Scientist: The target is a polyketide cyclase from Nocardioides, possibly a single domain of it: MVTFTVSVDFAQAPDAVFAYLGDPARRAAWQASLRTVELLTDGPTGVGTAWHDVTWPGVRPRMEITVFEPGVRWAERGTWHGLVVDLTLDFVANGAGTTVRATASTYAPGWRRPLGWGLGLLGPVAARDDLRRAARLLG

The starting design is an 84-residue minibinder: MRELFAPIAEIVEVRVLRSEDPAAKVEYAEAAMAAAKVMFPDDPEGQRFGRRHLRRLLRILQAAGEPATERLLSSEVTREILAQ

This is the structural model for those sequences.
């Protein structure tokens, strides 16, 4: 299991930042690899809401919300070919703005372990770049 | 193993192409070089895809004119990975 944490500052208050980042329909705007999102569940967004992140190369991990605390905490689990990534976003007030702390844990069992190590090296760069893009879009 | 590595490499290429931050592009390339060493240890076809991916990333970085690109291109490890 490989874990990383990155932090990015947003100019908006925690509720506003959560409303943007915690909406699966908006993911393709700020996550660079995504072409679109394909919802798998109906109803209001919350724990158990699931979708596929459809990437430009065609990789389609299944994503599911595991924590949904508006303005405070979002968590999701992604699964793809036995690889699992758990991502938590903590929304911490910082003056008039918000510091978003992204903590991700990657699990890659057995012979897939080198892949998990590679994802752990790439993940911090990807998470930081995506969150900085989101901060620019909101700002 | 190779069939899982190749799609991940393509995602990194897309992320580098679509990033609006020149510093992030360099960070991606540094991370991709480190990841290639651990992800493709004994798979010749996976190593070939990894080298192709790294060449594409380096071309993108050269076009962006980032100072760290020259350090990456001149490293012995980079030259050996890309020459194979």
């Amino acid at each position: 299991m490989v874990t990383f944490t990155v932090s990015v500052d947003f100019a908006q208050a925690p509720d506003a930042v959560f409303a943007y980042l915690g909406d699966p329909a908006r993911r393709a705007a700020w996550q660079a690899s995504l072409r679109t999102v394909e919802l798998l569940t109906d109803g209001p967004t919350g724990v158990g809401t699931a979708w596929h992140d459809v990437t430009w190369p065609g990789v389609r991990p299944r994503m599911e919300i595991t924590v949904f605390e508006p303005g405070v905490r979002w968590a999701e689990r992604g699964t793809w070919h036995g690889l699992v990534v758990d991502l938590t976003l903590d929304f911490v007030a910082n003056g008039a703005g918000t510091t978003v702390r992204a903590t991700a844990s990657t699990y890659a069992p057995g012979w897939r372990r080198p892949l998990g190590w590679g994802l752990g090296l790439l993940g911090p760069v990807a998470a930081r770049d995506d969150l900085r893009r989101a901060a620019r879009l909101l700002g | 193993m190779r069939e899982l590595f190749a799609p991940i490499a393509e995602i990194v290429e897309v992320r580098v192409l679509r990033s609006e931050d020149p510093a992030a592009k360099v960070e991606y390339a540094e991370a991709a070089m480190a990841a290639a060493k651990v992800m493709f240890p004994d798979d010749p076809e996976g190593q070939r895809f990894g080298r192709r991916h790294l060449r594409r990333l380096l071309r993108i970085l050269q076009a962006a004119g980032e100072p760290a690109t020259e350090r990456l291109l001149s490293s012995e490890v980079t030259r050996e990975i890309l020459a194979q």

What does the site look like?

Colleague: The target offers a helical surface that runs from nonpolar L115, G118, L121, L122 and V125 to charged R128, D129, D130, R133 and R136. Alongside lie W80, on a strand, and loops carrying A32, S33, W56, P57 and V59. The binder covers this site mainly with its first two helices and the loop between them. All structures and binding changes here come from a computational model assessing predicted interfaces, not from measurement.

Scientist: The first trial changes A to G at position 31 and A to V at position 34, in binder helix 2. What happens?

Colleague: Predicted affinity falls, so the starting design stays as the reference, the best so far. Binder A31 rests against target L122, which glycine hardly reaches. V34 gains packing on target L121 and binder Y28 gains a hydrogen bond to D129, but binder A35 also loses L122. Poorer coverage of that leucine, or glycine's weak helix preference, may be responsible, though neither mutation is isolated.

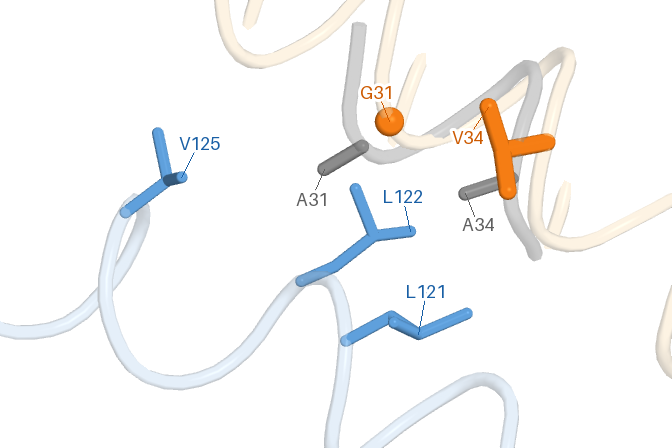
A to G at 31 and A to V at 34 beside target L121, L122 and V125, with old side chains gray, new ones orange and target residues blue. Here and below, any dashes link polar atoms that lie close in one sampled model; a bond that most other predictions lack is treated as absent in the text.

Scientist: What about I to V at position 11 with E to I at position 20?

Colleague: The calculation disfavors the pair. In helix 1, valine keeps isoleucine's contacts with target P57 and V59. In the loop, E20's salt bridges to target R133 and R136 give way to simple packing on R136. Binder R18 gains a backbone hydrogen bond to R133 but leaves target W56. Removing an acid beside arginines is a plausible cost, though the smaller valine could contribute.

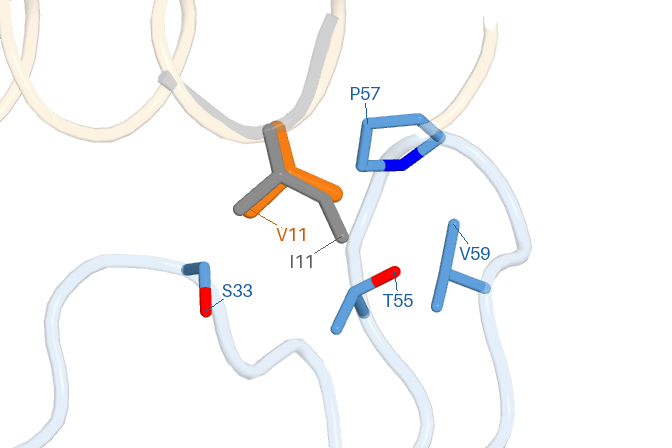
I to V at 11, with target S33, T55, P57 and V59.

Scientist: And E to F at position 27, in helix 2?

Colleague: Predicted affinity falls sharply. E27 lies against target V125 and pairs with R128. Phenylalanine keeps V125 and adds L121 and L122, but cannot form the salt bridge. Binder I8 and V12 also lose target L119 and L122, respectively. The added nonpolar contact apparently cannot repay the lost charge pair and disturbed helix 1 packing.

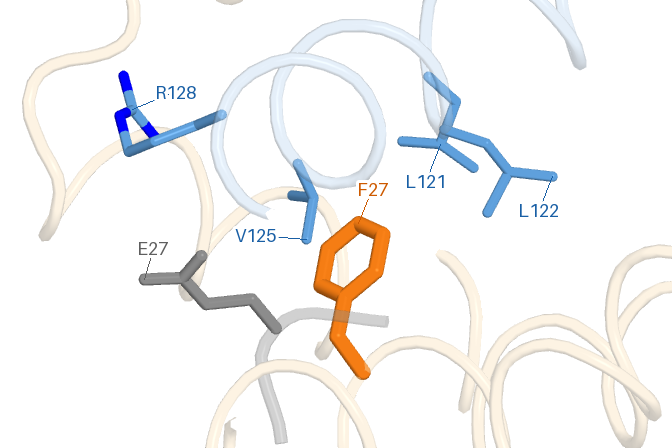
E to F at 27, with target L121, L122, V125 and R128.

Scientist: How does R to K at position 15, in helix 1, fare?

Colleague: It is predicted to be beneficial, and this design becomes the reference. Like arginine, lysine touches target S33 and A126 and offers a positive charge to D130. It lacks arginine's hydrogen bond to S33, so the contacts do not explain the gain.

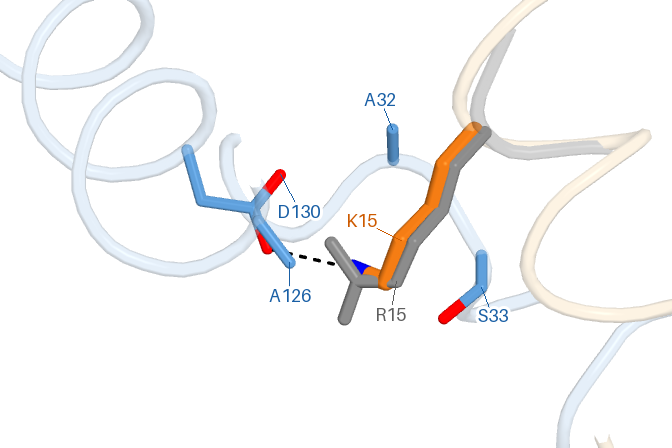
R to K at 15, with target A32, S33, A126 and D130.

Scientist: The next trial combines E to A at position 10 with V to E at position 77.

Colleague: Predicted affinity rises, and both mutations join K15 in the reference. Alanine keeps glutamate's contact with target P57, while position 77, in helix 5, has no lasting target contact in either form. Binder P41 picks up target P114, and binder F5 loses L115. Alanine may suit a nonpolar proline neighbor better than an acid does, but the credit cannot be assigned to either mutation.

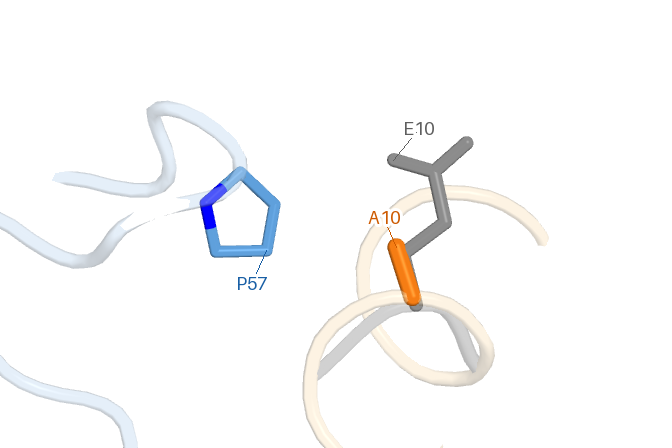
E to A at 10, with target P57.

Scientist: What of A to Q at position 32 and A to K at position 35, both in helix 2?

Colleague: They are strongly disfavored by the calculation. In the reference, A35 sits against target G118 and L122, and A32 just grazes L122. The variant cannot be placed reliably, so its contacts are unknown. A glycine on the target lets a helix approach closely, and long polar side chains probably fit that space poorly.

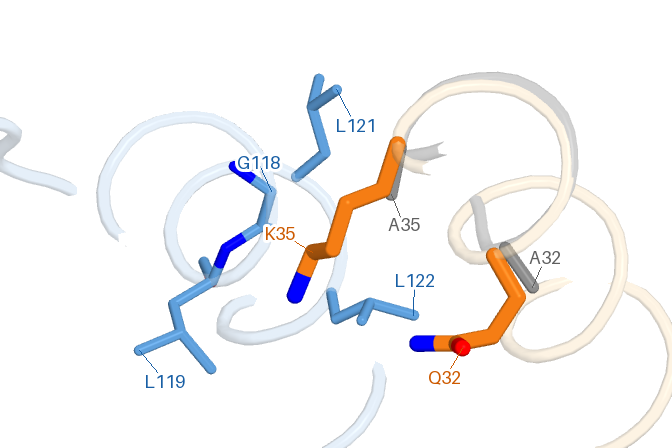
A to K at 35 and A to Q at 32, laid onto the earlier design's pose, with target G118, L119, L121 and L122.

Scientist: Then E to D at position 20, with A to T at position 24?

Colleague: The pair is predicted to be neutral and is not kept. The shorter acid holds the salt bridge to target R136 but loses R133. In helix 2, threonine lies against target D129 as alanine does. Binder S19 loses its hydrogen bond to D129, while Y28 gains one. This polar network seems to tolerate some rearrangement.

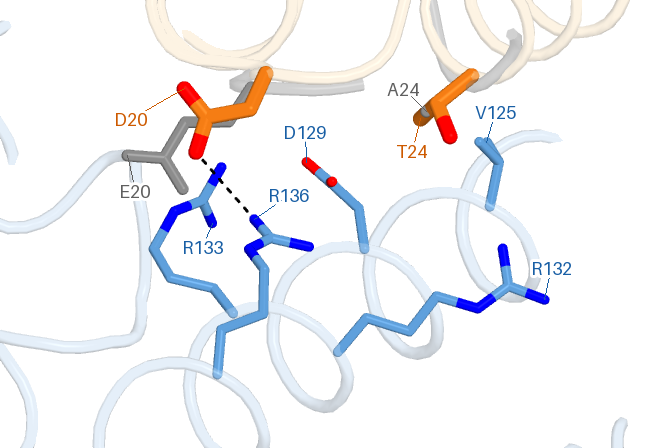
A to T at 24 and E to D at 20, with target D129, R132, R133 and R136.

Scientist: What does S to K at position 19, in the loop, do?

Colleague: It is expected to reduce affinity greatly. Serine's hydrogen bond to target D129 becomes a salt bridge, but lysine also brings positive charge close to target R136. Binder E20 loses its pairing with R133, and R18 its packing on target A32. Since the previous trial loses the serine bond without penalty, repulsion or bulk is the likelier cause.

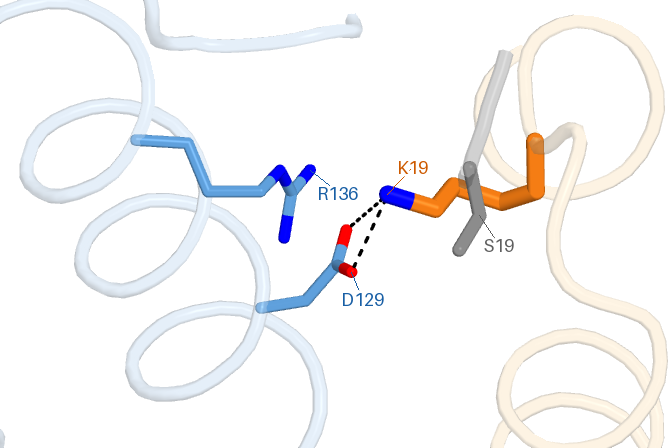
S to K at 19, with target D129 and R136.

Scientist: How about P to Q at position 7, together with A to T at position 24?

Colleague: Predicted affinity hardly moves, and the reference stands. In helix 1, glutamine keeps proline's contact with target W80 and also reaches V59, while T24 stays on D129. Binder Y28 gains a hydrogen bond to D129 and V38 meets target L121, but S19 loses its bond to D129 and E20 its bridge to R133. The gains and losses may cancel.

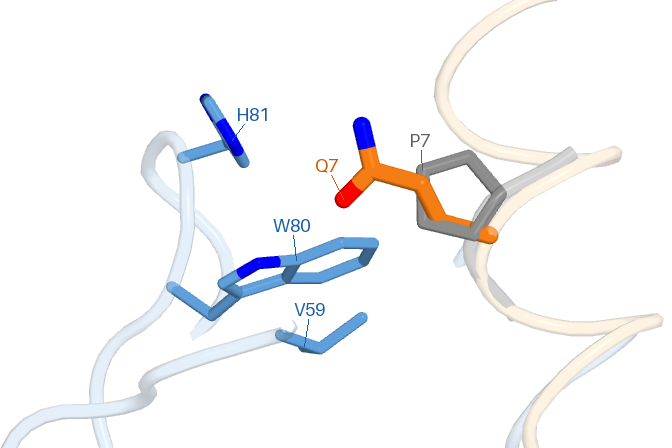
P to Q at 7, with target V59, W80 and H81.

Scientist: And A to G at position 64, in helix 3?

Colleague: The calculation is indifferent, so alanine stays. Neither residue makes lasting contact with the target, which probably explains why the methyl group is not missed.

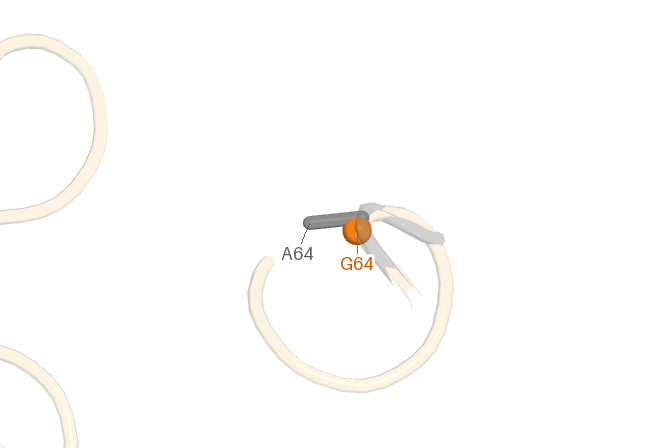
A to G at 64, with no target residue near enough to draw.

Scientist: Another trial pairs A to T at position 24 with E to D at position 66.

Colleague: This is predicted to be neutral and is not carried forward. Position 24 still touches target D129, and loop position 66 has no stable target contact with either acid. Binder E20 loses its bridge to R133, while binder D21 is no longer close to the like-charged D129. The R133 pairing again looks dispensable.

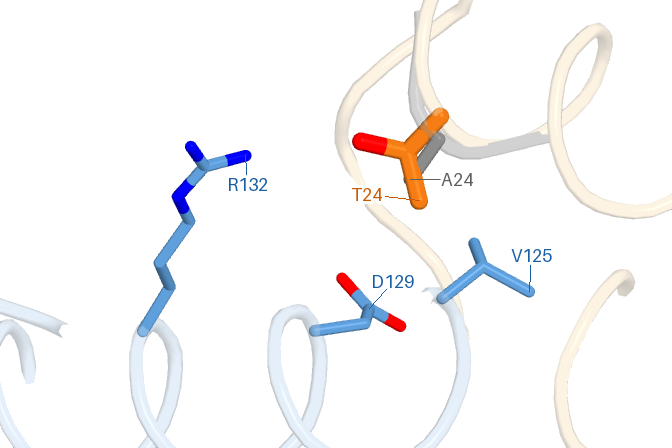
A to T at 24, with target V125, D129 and R132.

Scientist: What follows from E to I at position 27 and A to Q at position 35?

Colleague: A large fall in predicted affinity. Isoleucine keeps target V125 but gives up the salt bridge to R128. Glutamine only brushes G118, L121 and L122, whereas alanine nestles against G118 and L122. Binder I8 loses target L119 too, and new contacts, including a bridge from binder D21 to target R132, do not compensate. Either mutation could be costly, as earlier trials suggest a need for an acid at 27 and a small residue at 35.

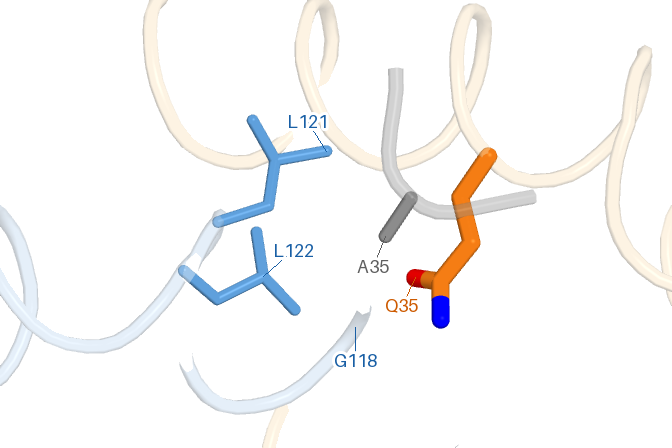
A to Q at 35, with target G118, L121 and L122.

Scientist: What about K to R at position 15, restoring the starting residue?

Colleague: Predicted affinity is about level, so lysine stays. Arginine regains the hydrogen bond to target S33 and keeps the D130 salt bridge, while binder V14 loses S33. Lysine's earlier advantage does not show with A10 and E77 present, so the preference between these basic residues looks uncertain or dependent on context.

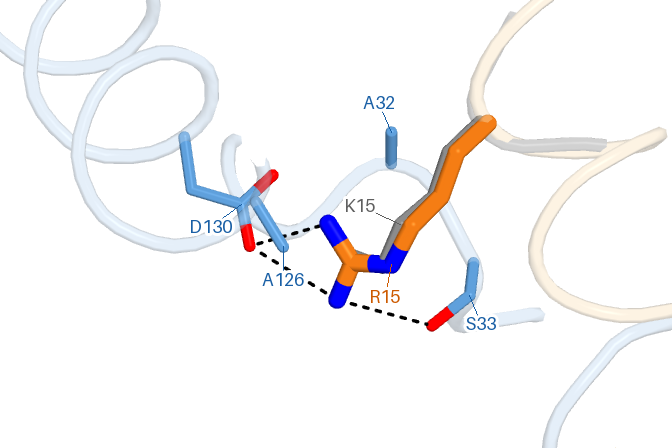
K to R at 15, with target A32, S33, A126 and D130.

Scientist: And S to Y at position 19 with E to Q at position 20?

Colleague: Together they are predicted to be highly deleterious. Tyrosine leans on target A32 and D129 in place of serine's hydrogen bond. Uncharged glutamine loses the bridges to R133 and R136 and finds no stable partner, and binder A24 comes off D129. Bulk at 19 and lost charge at 20 are both plausible causes, in line with the other loop variants.

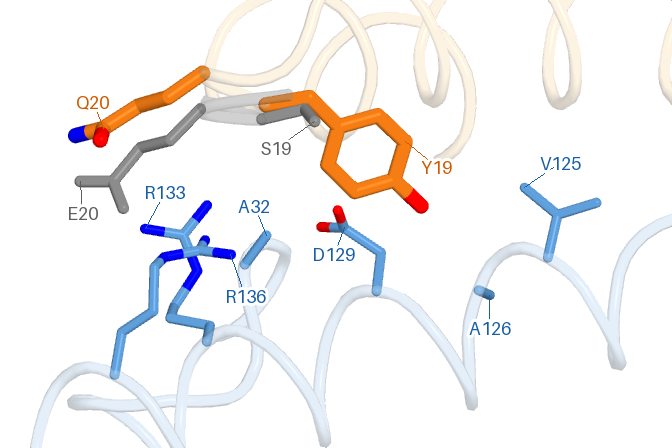
S to Y at 19 and E to Q at 20, with target A32, D129, R133 and R136.

Scientist: How do V to I at position 38 and E to D at position 76 compare with the reference?

Colleague: They are expected to leave affinity much the same, and are not kept. In helix 2, isoleucine meets target W117 as valine does, while position 76, in helix 5, stays out of the interface. Binder M39 trades target G118 for P114, and A35 loses L122. Either branched nonpolar residue seems adequate against the tryptophan.

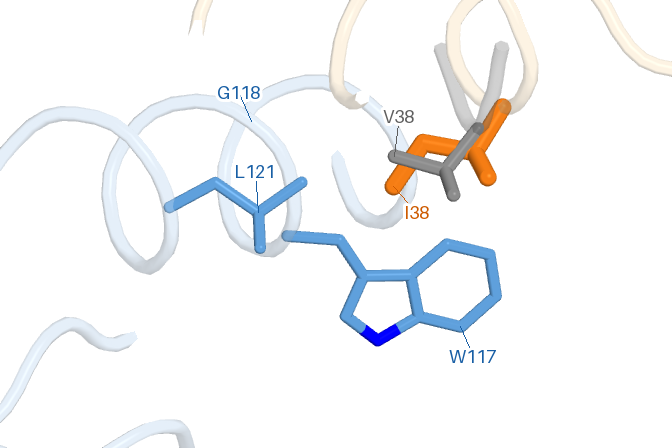
V to I at 38, with target W117, G118 and L121.

Scientist: Now take V to F at position 14 with Y to R at position 28.

Colleague: The calculation disfavors them heavily. In the reference, V14 in helix 1 fits against target S33, W56 and P57, and Y28 in helix 2 covers V125, A126 and D129. No dependable arrangement emerges for the variant. Phenylalanine might crowd the target loops, and arginine might be a poor substitute for a ring on partly nonpolar surface, but their effects cannot be separated.

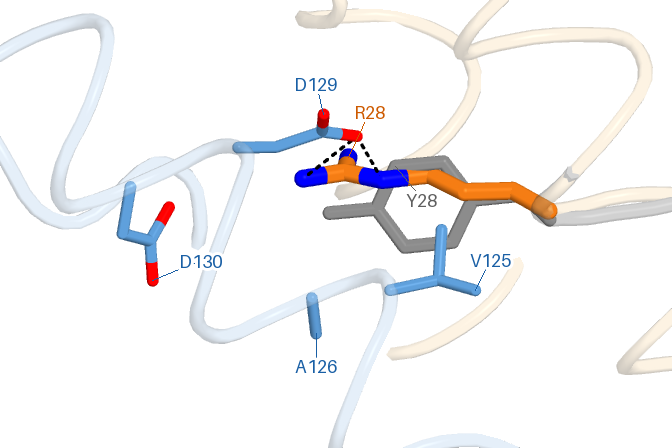
Y to R at 28, with target V125, A126, D129 and D130.

Scientist: What does Q to E at position 62, in helix 3, do?

Colleague: It is predicted to be neutral, leaving the reference unchanged. Neither side chain stays in touch with the target, so the new charge presumably has little to act on.

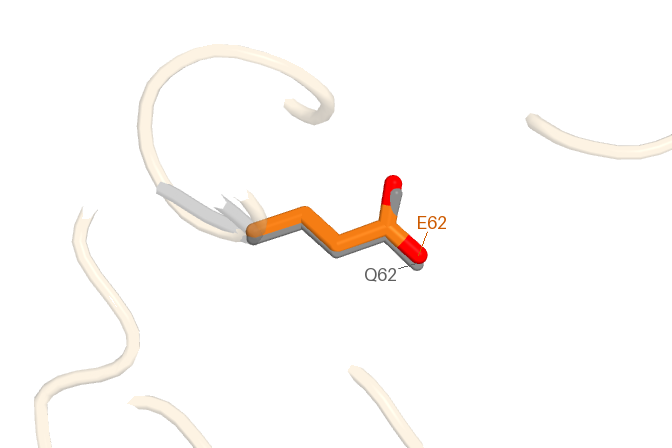
Q to E at 62, with no target residue close enough to show.

Scientist: And R to E at position 18, at the end of helix 1?

Colleague: Predicted affinity holds steady, and arginine is retained. R18 touches target A32 and hydrogen-bonds to its backbone, but lies near the positive R133. Glutamate removes that like-charge pairing, keeps the A32 contact and bonds to the backbone of S33. Binder K15 shifts from S33 to A32, and V14 loses target W56. Backbone offers both donors and acceptors, which may be why either charge is accommodated.

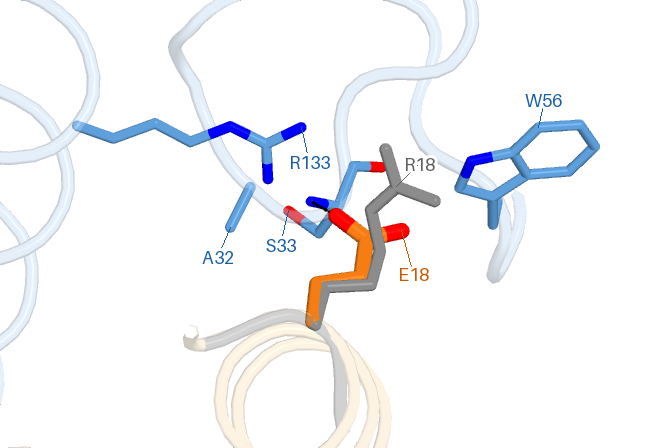
R to E at 18, with target A32, S33, W56 and R133.

Scientist: What about A to M at position 24?

Colleague: The calculation neither favors nor disfavors it, so alanine remains. Methionine keeps target D129 and extends to V125 and R128, and binder Y28 gains a hydrogen bond to D129. As with threonine, there seems to be room for a larger residue but no reward for it.

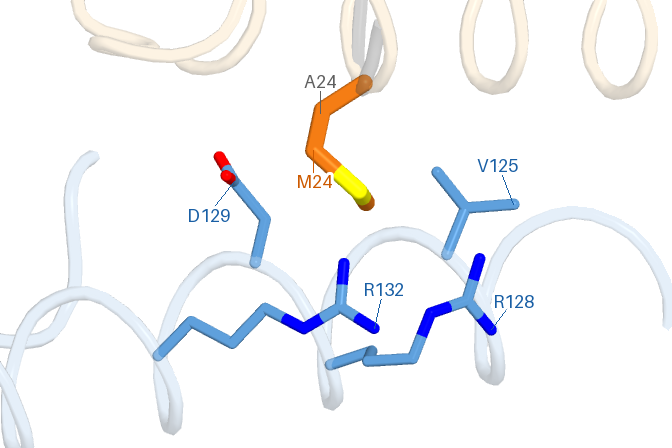
A to M at 24, with target V125, R128, D129 and R132.

Scientist: Which design is best overall?

Colleague: The one carrying E to A at position 10, R to K at position 15 and V to E at position 77. Its predicted affinity is far above that of the start, and its interface is modelled with confidence. Its sequence is: MRELFAPIAAIVEVKVLRSEDPAAKVEYAEAAMAAAKVMFPDDPEGQRFGRRHLRRLLRILQAAGEPATERLLSSEETREILAQ

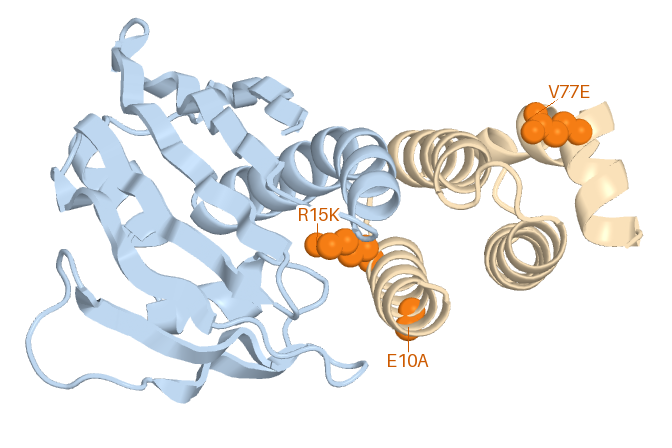
The whole final complex, with the target pale blue, the binder pale orange and side chains that differ from the start as orange spheres.

Scientist: So what does this target want from a binder?

Colleague: The predictions favor two closely fitted helices, nonpolar along the middle and matched in charge at one end. In helix 1, binder L4, I8, I11 and V14 cover the target surface around W80 and P57. In helix 2, binder Y28, A31, A35 and V38 follow the target from D129 back to W117. Alanine at 31, 32 and 35, valine at 14 and tyrosine at 28 look worth keeping, though that evidence comes from paired mutations.

At the charged end, the predictions favor binder glutamate at 27 for target R128, an acid at 20 for R136, lysine or arginine at 15 for D130, and a small serine at 19 beside D129. Binder positions 7, 18 and 24 tolerate the substitutions tried, with no predicted gain. The calculation argues against removing the acids at 20 and 27, enlarging 19, and placing long polar side chains where helix 2 approaches target G118 and L122.